Student: The target is Skp (OmpH) from Rhodoferax, a chaperone for outer membrane proteins. Its sequence, possibly a single domain, is: MSAAQAADFSAGRVGFVNLERVLKESAPAKVSQGKLEKEFSTRQKDGAAQDAAFKAAVTKFQTDAPVLAEAKRLEQQKKLIEQERELQRAQRDFQEDLNKRKNEELQKLLVSVNKAVKDIAATEKLDFVLQSAIFVNPKNDLTDRVLKMLESAGAN

The starting design is a 64-residue minibinder: DDKYDYYIFKLKDSDGKEYTVNVKIPKGEKNPKLKVERIAFWALPFIPEEVQEQFEKQLEELFQ

Predicted structure:
């Protein structure tokens, strides 16, 4: 009678994923890094060229200023100030745009990681998947399996 | 070269990946630190934050 009424509680099945490794080493993560570098390549080269042009303009002004009439010198100085302000704006905008794009790519990658983890959890009947642990038995560590799944999912 | 000062920074992230910044500045530049910083920004815009912090520390030490 009473033994059959005792609850049969089993410990939950647990997995582990080193998310930091997945976000750095996965095929989609590497593709995203290359995509961002290509996406910003022209702006990077243009910014470098704009900075070089400003540097040359400053050098020319330093050479010309002692023999320029005051009104002309002040006009050219004003143009250099405006050019430097444009450089500073371009640098800020590039950094902000790159950070925004990095976050967008991270969000997409996290969606893919979450799907891979959920698929494994369903197959292995896991109750929890942890991303942080002091100790992980290798048989509970799903990191390489997630990396492998993301490798095939990264294809078209 | 007697017309330029050369600045070389070698940086490494926690994974061991190396980054090199090589900048030349004409001699007599009034604010060489600012110019080096700006040129380096456009040369290596895709570096991790930890590498950026390392660069800034080396830059401050060089121009103190």
């Amino acid at each position: 009678m009473s033994a059959a009424q005792a609850a049969d509680f089993s410990a939950g099945r647990v997995g582990f994923v080193n998310l930091e490794r997945v976000l750095k080493e996965s095929a989609p993560a590497k593709v995203s890094q290359g995509k961002l570098e290509k996406e910003f390549s022209t702006r990077q080269k243009d910014g470098a060229a704009q900075d070089a042009a400003f540097k040359a303009a400053v050098t020319k002004f330093q050479t010309d200023a002692p023999v320029l009439a005051e009104a002309k010198r002040l006009e050219q100085q004003k143009k250099l100030i405006e050019q430097e302000r444009e450089l500073q704006r371009a640098q800020r905008d590039f950094q902000e745009d790159l950070n925004k794009r990095k976050n967008e790519e991270l969000q997409k990658l996290l969606v893919s990681v979450n799907k891979a983890v959920k698929d494994i959890a369903a197959t292995e009947k896991l109750d929890f998947v942890l991303q942080s642990a002091i100790f992980v038995n290798p048989k509970n560590d799903l990191t390489d399996r997630v990396l492998k799944m993301l490798e095939s999912a990264g294809a078209n | 070269d007697d017309k330029y000062d050369y600045y070389i920074f070698k940086l490494k992230d926690s994974d061991g990946k190396e980054y090199t910044v090589n900048v030349k500045i004409p001699k007599g530049e009034k604010n060489p630190k600012l110019k080096v910083e700006r040129i380096a920004f456009w040369a290596l815009p895709f570096i991790p934050e930890e590498v950026q912090e390392q660069f800034e520390k080396q830059l401050e030490e060089l121009f103190q």

What is the site like?

Tutor: It is helical, mixing hydrophobic target residues such as Phe94 and Leu98 with charged ones such as Asp51, Lys55 and Glu84. Every structure and outcome here is a computed prediction, with nothing measured in a lab. Each step starts from the best design so far, the template.

Student: Suppose we introduce E29D and P45A in the binder's loops. Glu29 has no steady contact, while Pro45 rests on the target's Gln44 and Phe94. What happens?

Tutor: Predicted binding increases, and both substitutions enter the template. Ala45 keeps only Phe94, and Asp29 stays free. The binder's Phe46 gains the target's Gln44, though its Arg38 loses a salt bridge to the target's Asp51. Removing proline may let the loop settle, but neither substitution is isolated.

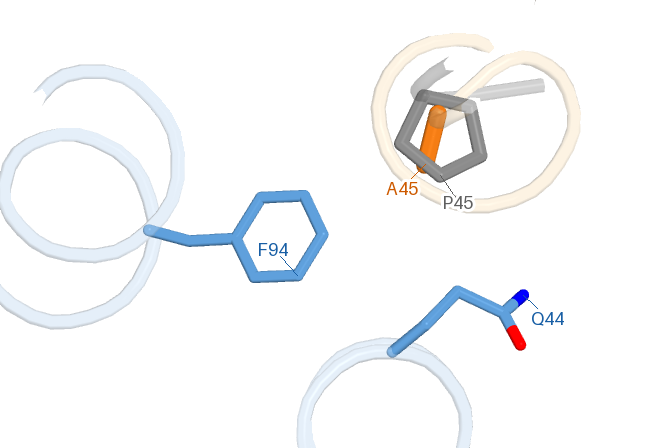
P45A beside the target's Gln44 and Phe94, with the old side chain gray, the new one orange and target residues blue. These views use one predicted model apiece and draw its polar contacts as dashes; the discussion ignores those that don't recur across predictions.

Student: Binder loop residue Ile47 makes no lasting contact. Could I47A give a tighter hold?

Tutor: Yes, the modelled hold is tighter, so Ala47 is kept. It makes no steady contact either, leaving the gain unexplained by the interface.

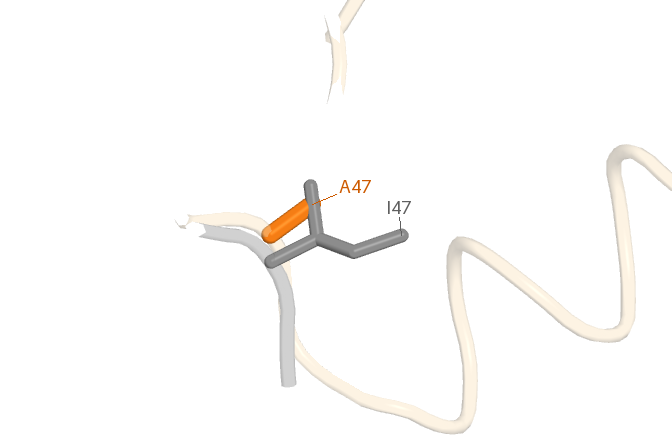
I47A, with no target residue near enough to draw.

Student: Phe41, in the binder's first helix, lies against the target's Gln91, Phe94 and Gln95. Glu49, in its second, has no regular partner. Where does F41G with E49D stand?

Tutor: Ahead of the template in predicted binding, so both carry forward. Gly41 only grazes Gln91, while Asp49 forms a salt bridge with the target's Lys102. The binder's Tyr4 and Pro26 also gain packing on the target's Lys55. The new charge pair or a reseating of the binder may outweigh the lost ring.

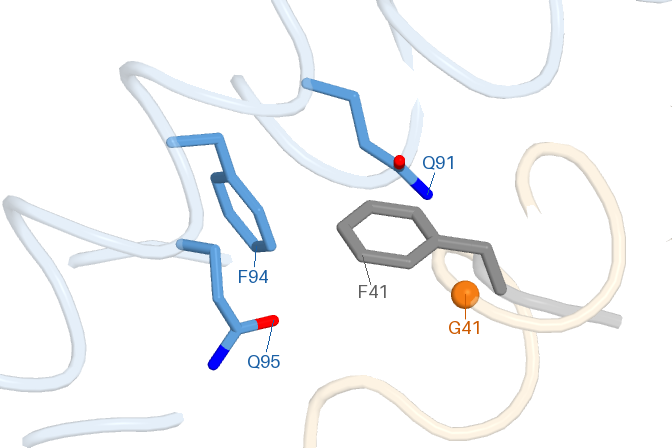
F41G with the target's Gln91, Phe94 and Gln95.

Student: Do P26L and G41F strengthen binding? Pro26, on the binder's second strand, sits against the target's Lys55 and Val58, and Gly41 skims Gln91.

Tutor: No, predicted binding gets weaker, and the template stays. Phe41 recovers its old contacts, but Leu26 only brushes the target's Thr59 and Gln62, and the binder's Tyr4 and Lys27 lose contacts. Proline's compact ring may seat this edge better, though the returning phenylalanine could share the blame.

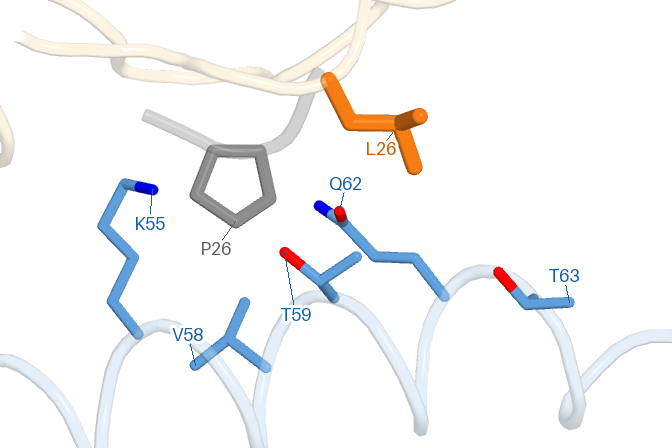
P26L among the target's Lys55, Val58, Thr59, Gln62 and Thr63.

Student: Binder loop residue Lys27 has a backbone hydrogen bond with the target's Gln62. Arg38, in the first helix, now forms salt bridges with the target's Asp51 and Glu84 and touches Leu87, Gln88 and Gln91. What follows from K27Y and R38M?

Tutor: Computed binding decreases. Tyr27 preserves the backbone bond, but Met38 retains only packing on Leu87 and Gln88. Methionine is long yet uncharged, so the missing salt bridges are the likely cost.

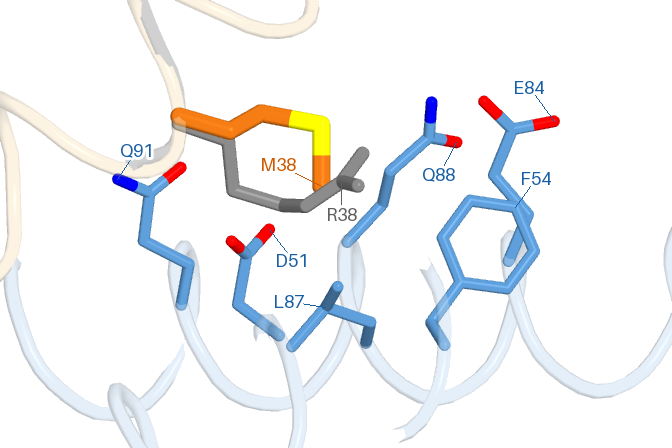
R38M near the target's Asp51, Glu84, Leu87 and Gln88.

Student: Could D15S, R38Q and A43K tighten the hold? Binder loop residue Asp15 pairs with the target's Lys24, Arg38 bridges the two acids, and Ala43, in the first helix, grazes the target's Gln44.

Tutor: No, the predicted hold is far looser, and the binder has no reliable placement. Two charged partners of the target disappear together, which plausibly matters, but the added lysine could also contribute.

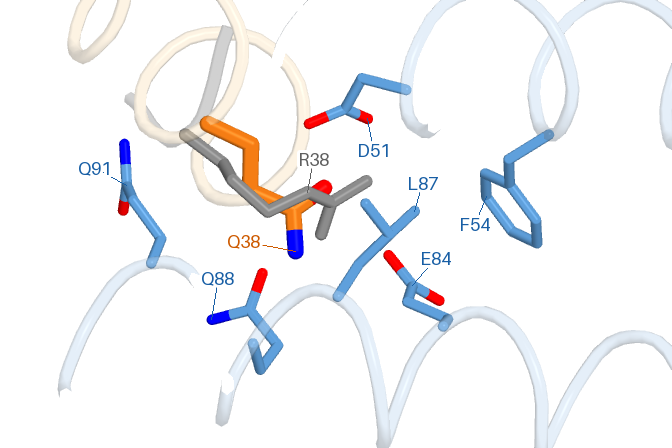
R38Q laid onto the earlier pose, near the target's Asp51 and Glu84.

Student: Trp42, in the binder's first helix, nestles against the target's Gln44, Gly47, Ala48, Asp51, Gln91 and Phe94, with hydrogen bonds to Asp51 and, through backbone, Gln44. Where does W42L stand?

Tutor: Far behind the template in the prediction, with no dependable pose. This lone substitution shows how much rests on Trp42. The target's small glycine and alanine probably leave room for a broad ring, and leucine can neither fill that space nor donate a side-chain hydrogen bond.

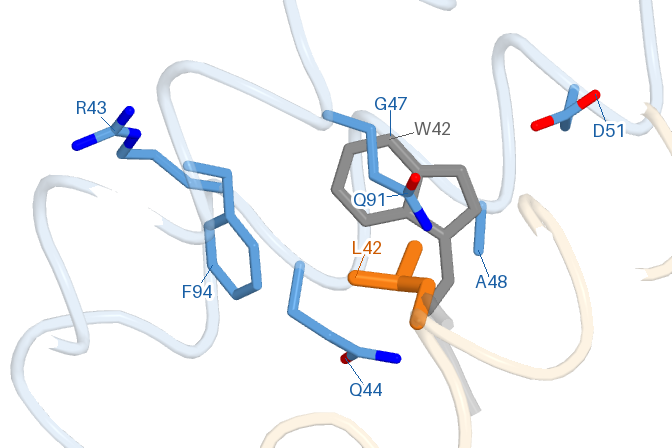
W42L laid onto the earlier pose, among the target's Gln44, Gly47, Ala48, Asp51, Gln91 and Phe94.

Student: Tyr4, on the binder's first strand, leans on the target's Lys55 and hydrogen-bonds to Thr59. Does Y4L strengthen binding?

Tutor: No, predicted binding stays about the same, and Tyr4 remains. Leu4 hardly reaches Lys55 and loses the hydrogen bond, suggesting those contacts contribute little.

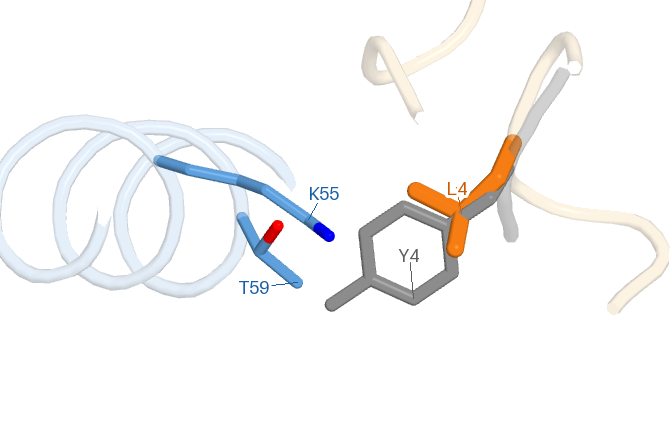
Y4L beside the target's Lys55 and Thr59.

Student: What happens with K24E, I25V and E56L? The binder's own Lys24, on its second strand, meets the target's Lys55 through packing and a backbone hydrogen bond. Neighbouring Ile25 and second-helix Glu56 have no steady contacts.

Tutor: Modelled binding increases, and all three join the template. Glu24 forms a salt bridge with Lys55, while Val25 and Leu56 remain out of contact. Replacing like charges with opposite ones is the natural explanation, though the other substitutions could help through the fold.

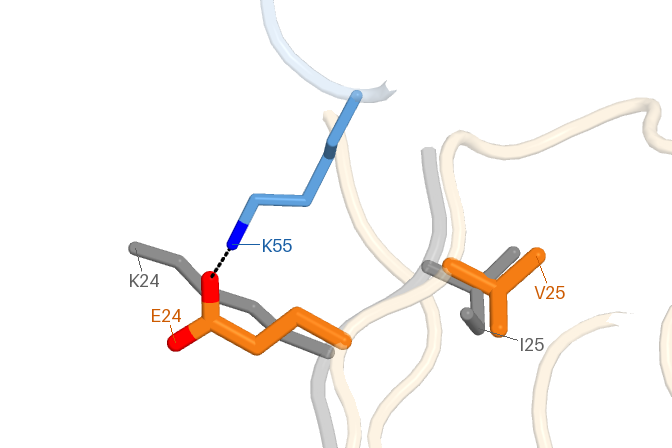
K24E and I25V with the target's Lys55.

Student: Binder loop residues Ser14 and Ala45 respectively hydrogen-bond to the target's Lys24 and touch its Phe94, while Arg38 holds Asp51 and Glu84. Could S14Y, R38A and A45G grip more tightly?

Tutor: No, the computed grip is much looser, with no trustworthy pose. Alanine cannot reach or complement the acids, and glycine removes the methyl group beside Phe94. Any of the three may contribute.

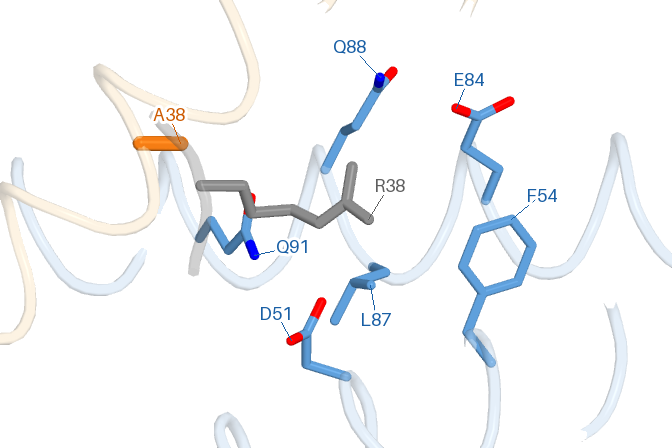
R38A near the target's Asp51, Glu84 and Gln88.

Student: Where does a variant with R38Y, I39L and A43R stand? In the binder's first helix, Arg38 spans the target's acids, Ile39 touches Asp51 and Ala43 skims Gln44.

Tutor: Far behind in predicted binding. Leu39 and Arg43 keep similar contacts, but Tyr38 merely rests on the target's Gln88 and Gln91. The binder's Asp29 also comes near the target's like-charged Glu84. Bulk apparently cannot replace the salt bridges.

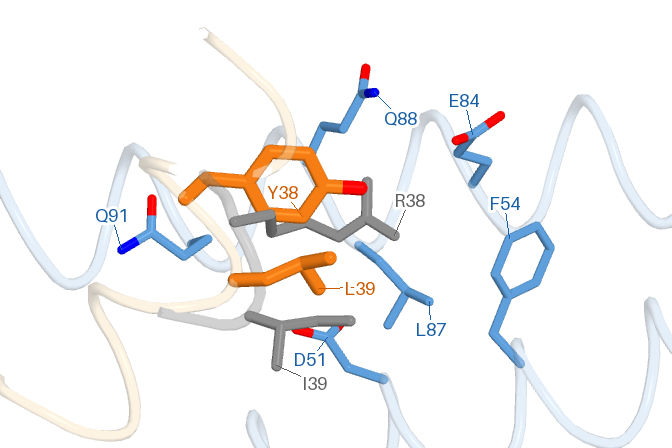
R38Y and I39L near the target's Asp51, Glu84, Gln88 and Gln91.

Student: Leu34, in the binder's first helix, lies against the target's Gln88. Does L34A strengthen binding?

Tutor: No, the prediction is about the same, so Leu34 stays. Ala34 loses that contact, while the binder's Lys35 gains packing on the target's Glu84. Leucine against a polar glutamine seems dispensable.

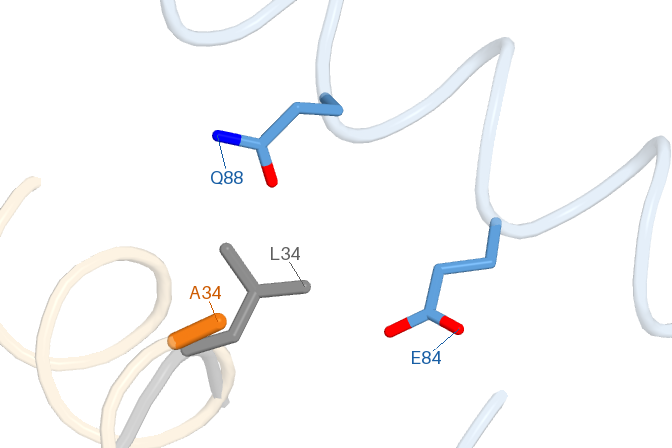
L34A with the target's Glu84 and Gln88.

Student: Consider K3M, R38Q and F46T. Binder loop residue Lys3 is free, and Arg38 pairs with the acids. Phe46 covers the target's Glu37, Phe40, Ser41, Gln44 and Leu98, with a backbone hydrogen bond to Gln33. What happens?

Tutor: Predicted binding falls sharply, and no convincing pose emerges. Glutamine lacks arginine's charge and threonine lacks phenylalanine's broad surface, so two anchors are probably weakened at once.

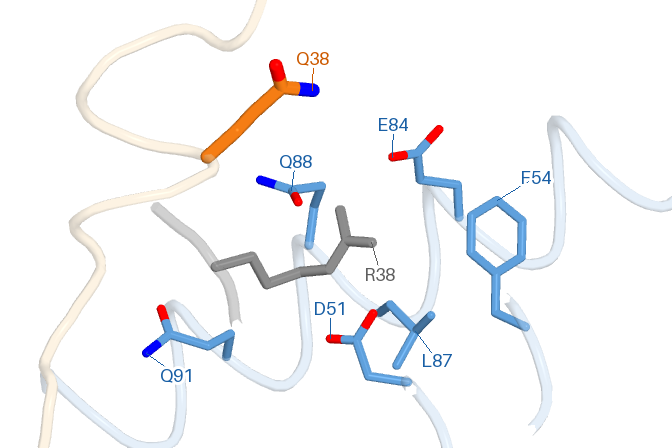
R38Q laid onto the earlier pose, beside the target's Asp51, Glu84 and Gln88.

Student: Could E24Y, K35R and R38S give a tighter hold? The binder's Glu24 pairs with the target's Lys55, its first-helix Lys35 with Glu84, and Arg38 with both Asp51 and Glu84.

Tutor: No, the modelled hold is far looser. Tyr24 touches Lys55 without a salt bridge, and Ser38 only hydrogen-bonds to Asp51. Arg35 takes over both acids and meets the target's Phe54, yet this does not rescue the variant. Arginine's exact position may matter, as may the lost charge at 24.

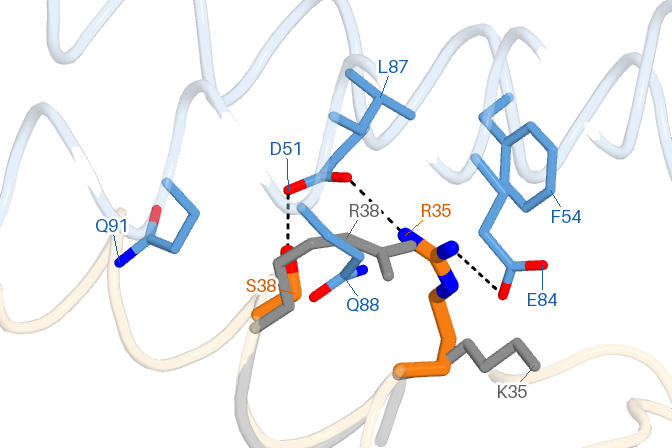
R38S and K35R near the target's Asp51, Phe54 and Glu84.

Student: With the binder's Arg38 reaching both target acids and Ile39 resting on Asp51, where do R38N and I39N leave it?

Tutor: Well behind the template, by a large predicted margin. Asn38 makes only glancing contact with the target's Asp51, Gln88 and Gln91, and Asn39 scarcely meets Asp51. Asparagine is short and neutral, and two together may also weaken the helix.

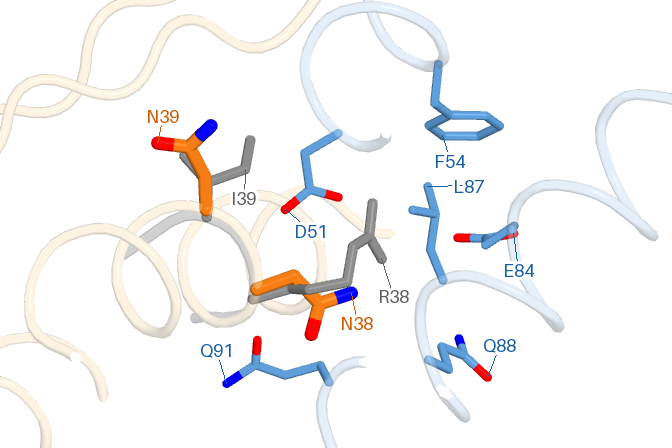
R38N and I39N near the target's Asp51, Gln88 and Gln91.

Student: Gln52, in the binder's second helix, brushes the target's Gln95 and Lys102. Does Q52Y strengthen binding?

Tutor: No, computed binding is about unchanged, and the substitution is not kept. Tyr52 finds no steady partner, so this position seems peripheral.

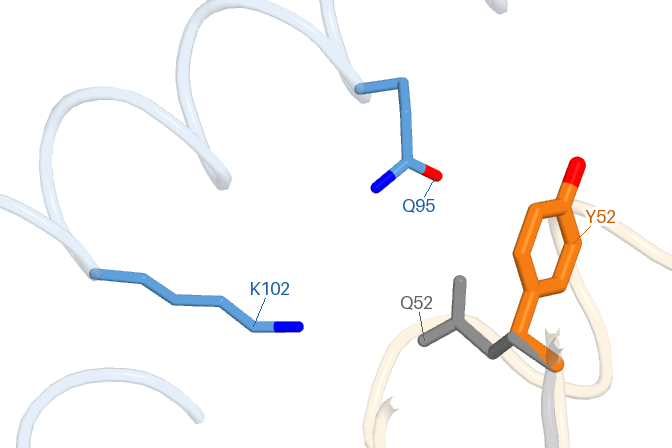
Q52Y with the target's Gln95 and Lys102.

Student: What about R38K with A43G? Besides its salt bridges, the binder's Arg38 hydrogen-bonds to the target's Gln88, while Ala43 just reaches Gln44.

Tutor: Predicted binding drops steeply, leaving the pose uncertain. Lysine keeps the charge but lacks arginine's flat guanidinium group, which can engage several partners at once. Charge alone may therefore be insufficient, although glycine could also destabilize the helix.

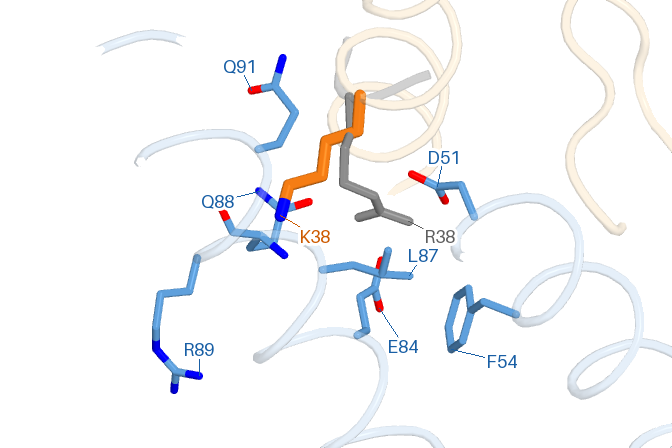
R38K laid onto the earlier pose, near the target's Asp51, Glu84 and Gln88.

Student: Could K35R, A43I and F46L tighten the hold? The binder's Lys35 pairs with the target's Glu84, Ala43 grazes Gln44, and Phe46 covers the patch around Phe40 and Leu98.

Tutor: No, the predicted hold is looser. Arg35 meets the target's Phe54 but lacks the salt bridge, and Ile43 gains a backbone hydrogen bond with Gln44. Leu46 keeps Gln33, Glu37, Gln44 and Leu98 but loses Phe40 and Ser41. The missing ring or charge pair could explain the decline.

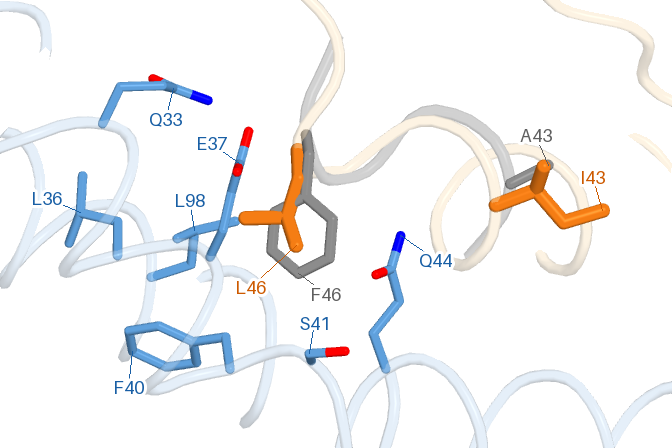
F46L and A43I near the target's Glu37, Phe40, Ser41, Gln44 and Leu98.

Student: Which design is best overall?

Tutor: The template carrying K24E, I25V, E29D, F41G, P45A, I47A, E49D and E56L. It is predicted to bind far better than the start, with a confidently modelled interface: DDKYDYYIFKLKDSDGKEYTVNVEVPKGDKNPKLKVERIAGWALAFAPDEVQEQFLKQLEELFQ

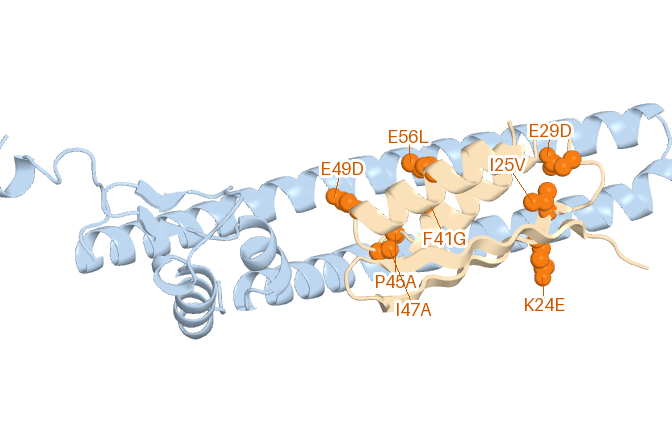
The final complex, with the target pale blue, the binder pale orange and side chains that differ from the start as orange spheres.

Student: What does this target want from a binder?

Tutor: The predictions favor tryptophan at binder position 42, lying over the target's Gly47 and Ala48 and against Phe94, and arginine at 38, joining Asp51 and Glu84. Every variant replacing Arg38 fares worse, though each carries other substitutions too.

With less certainty, they favor phenylalanine at 46 for the target's Phe40 and Leu98, proline at 26 against Val58, and small residues at 41, 45 and 47. Around these, the preferred design complements charge: binder acids at 15, 24 and 49 face the target's Lys24, Lys55 and Lys102, and the binder's Lys35 faces Glu84.

Binder positions 4, 34 and 52 tolerate the substitutions tried. The predictions argue against shrinking the aromatic anchors, replacing Arg38 even with lysine, or facing the target's Lys55 with another positive charge.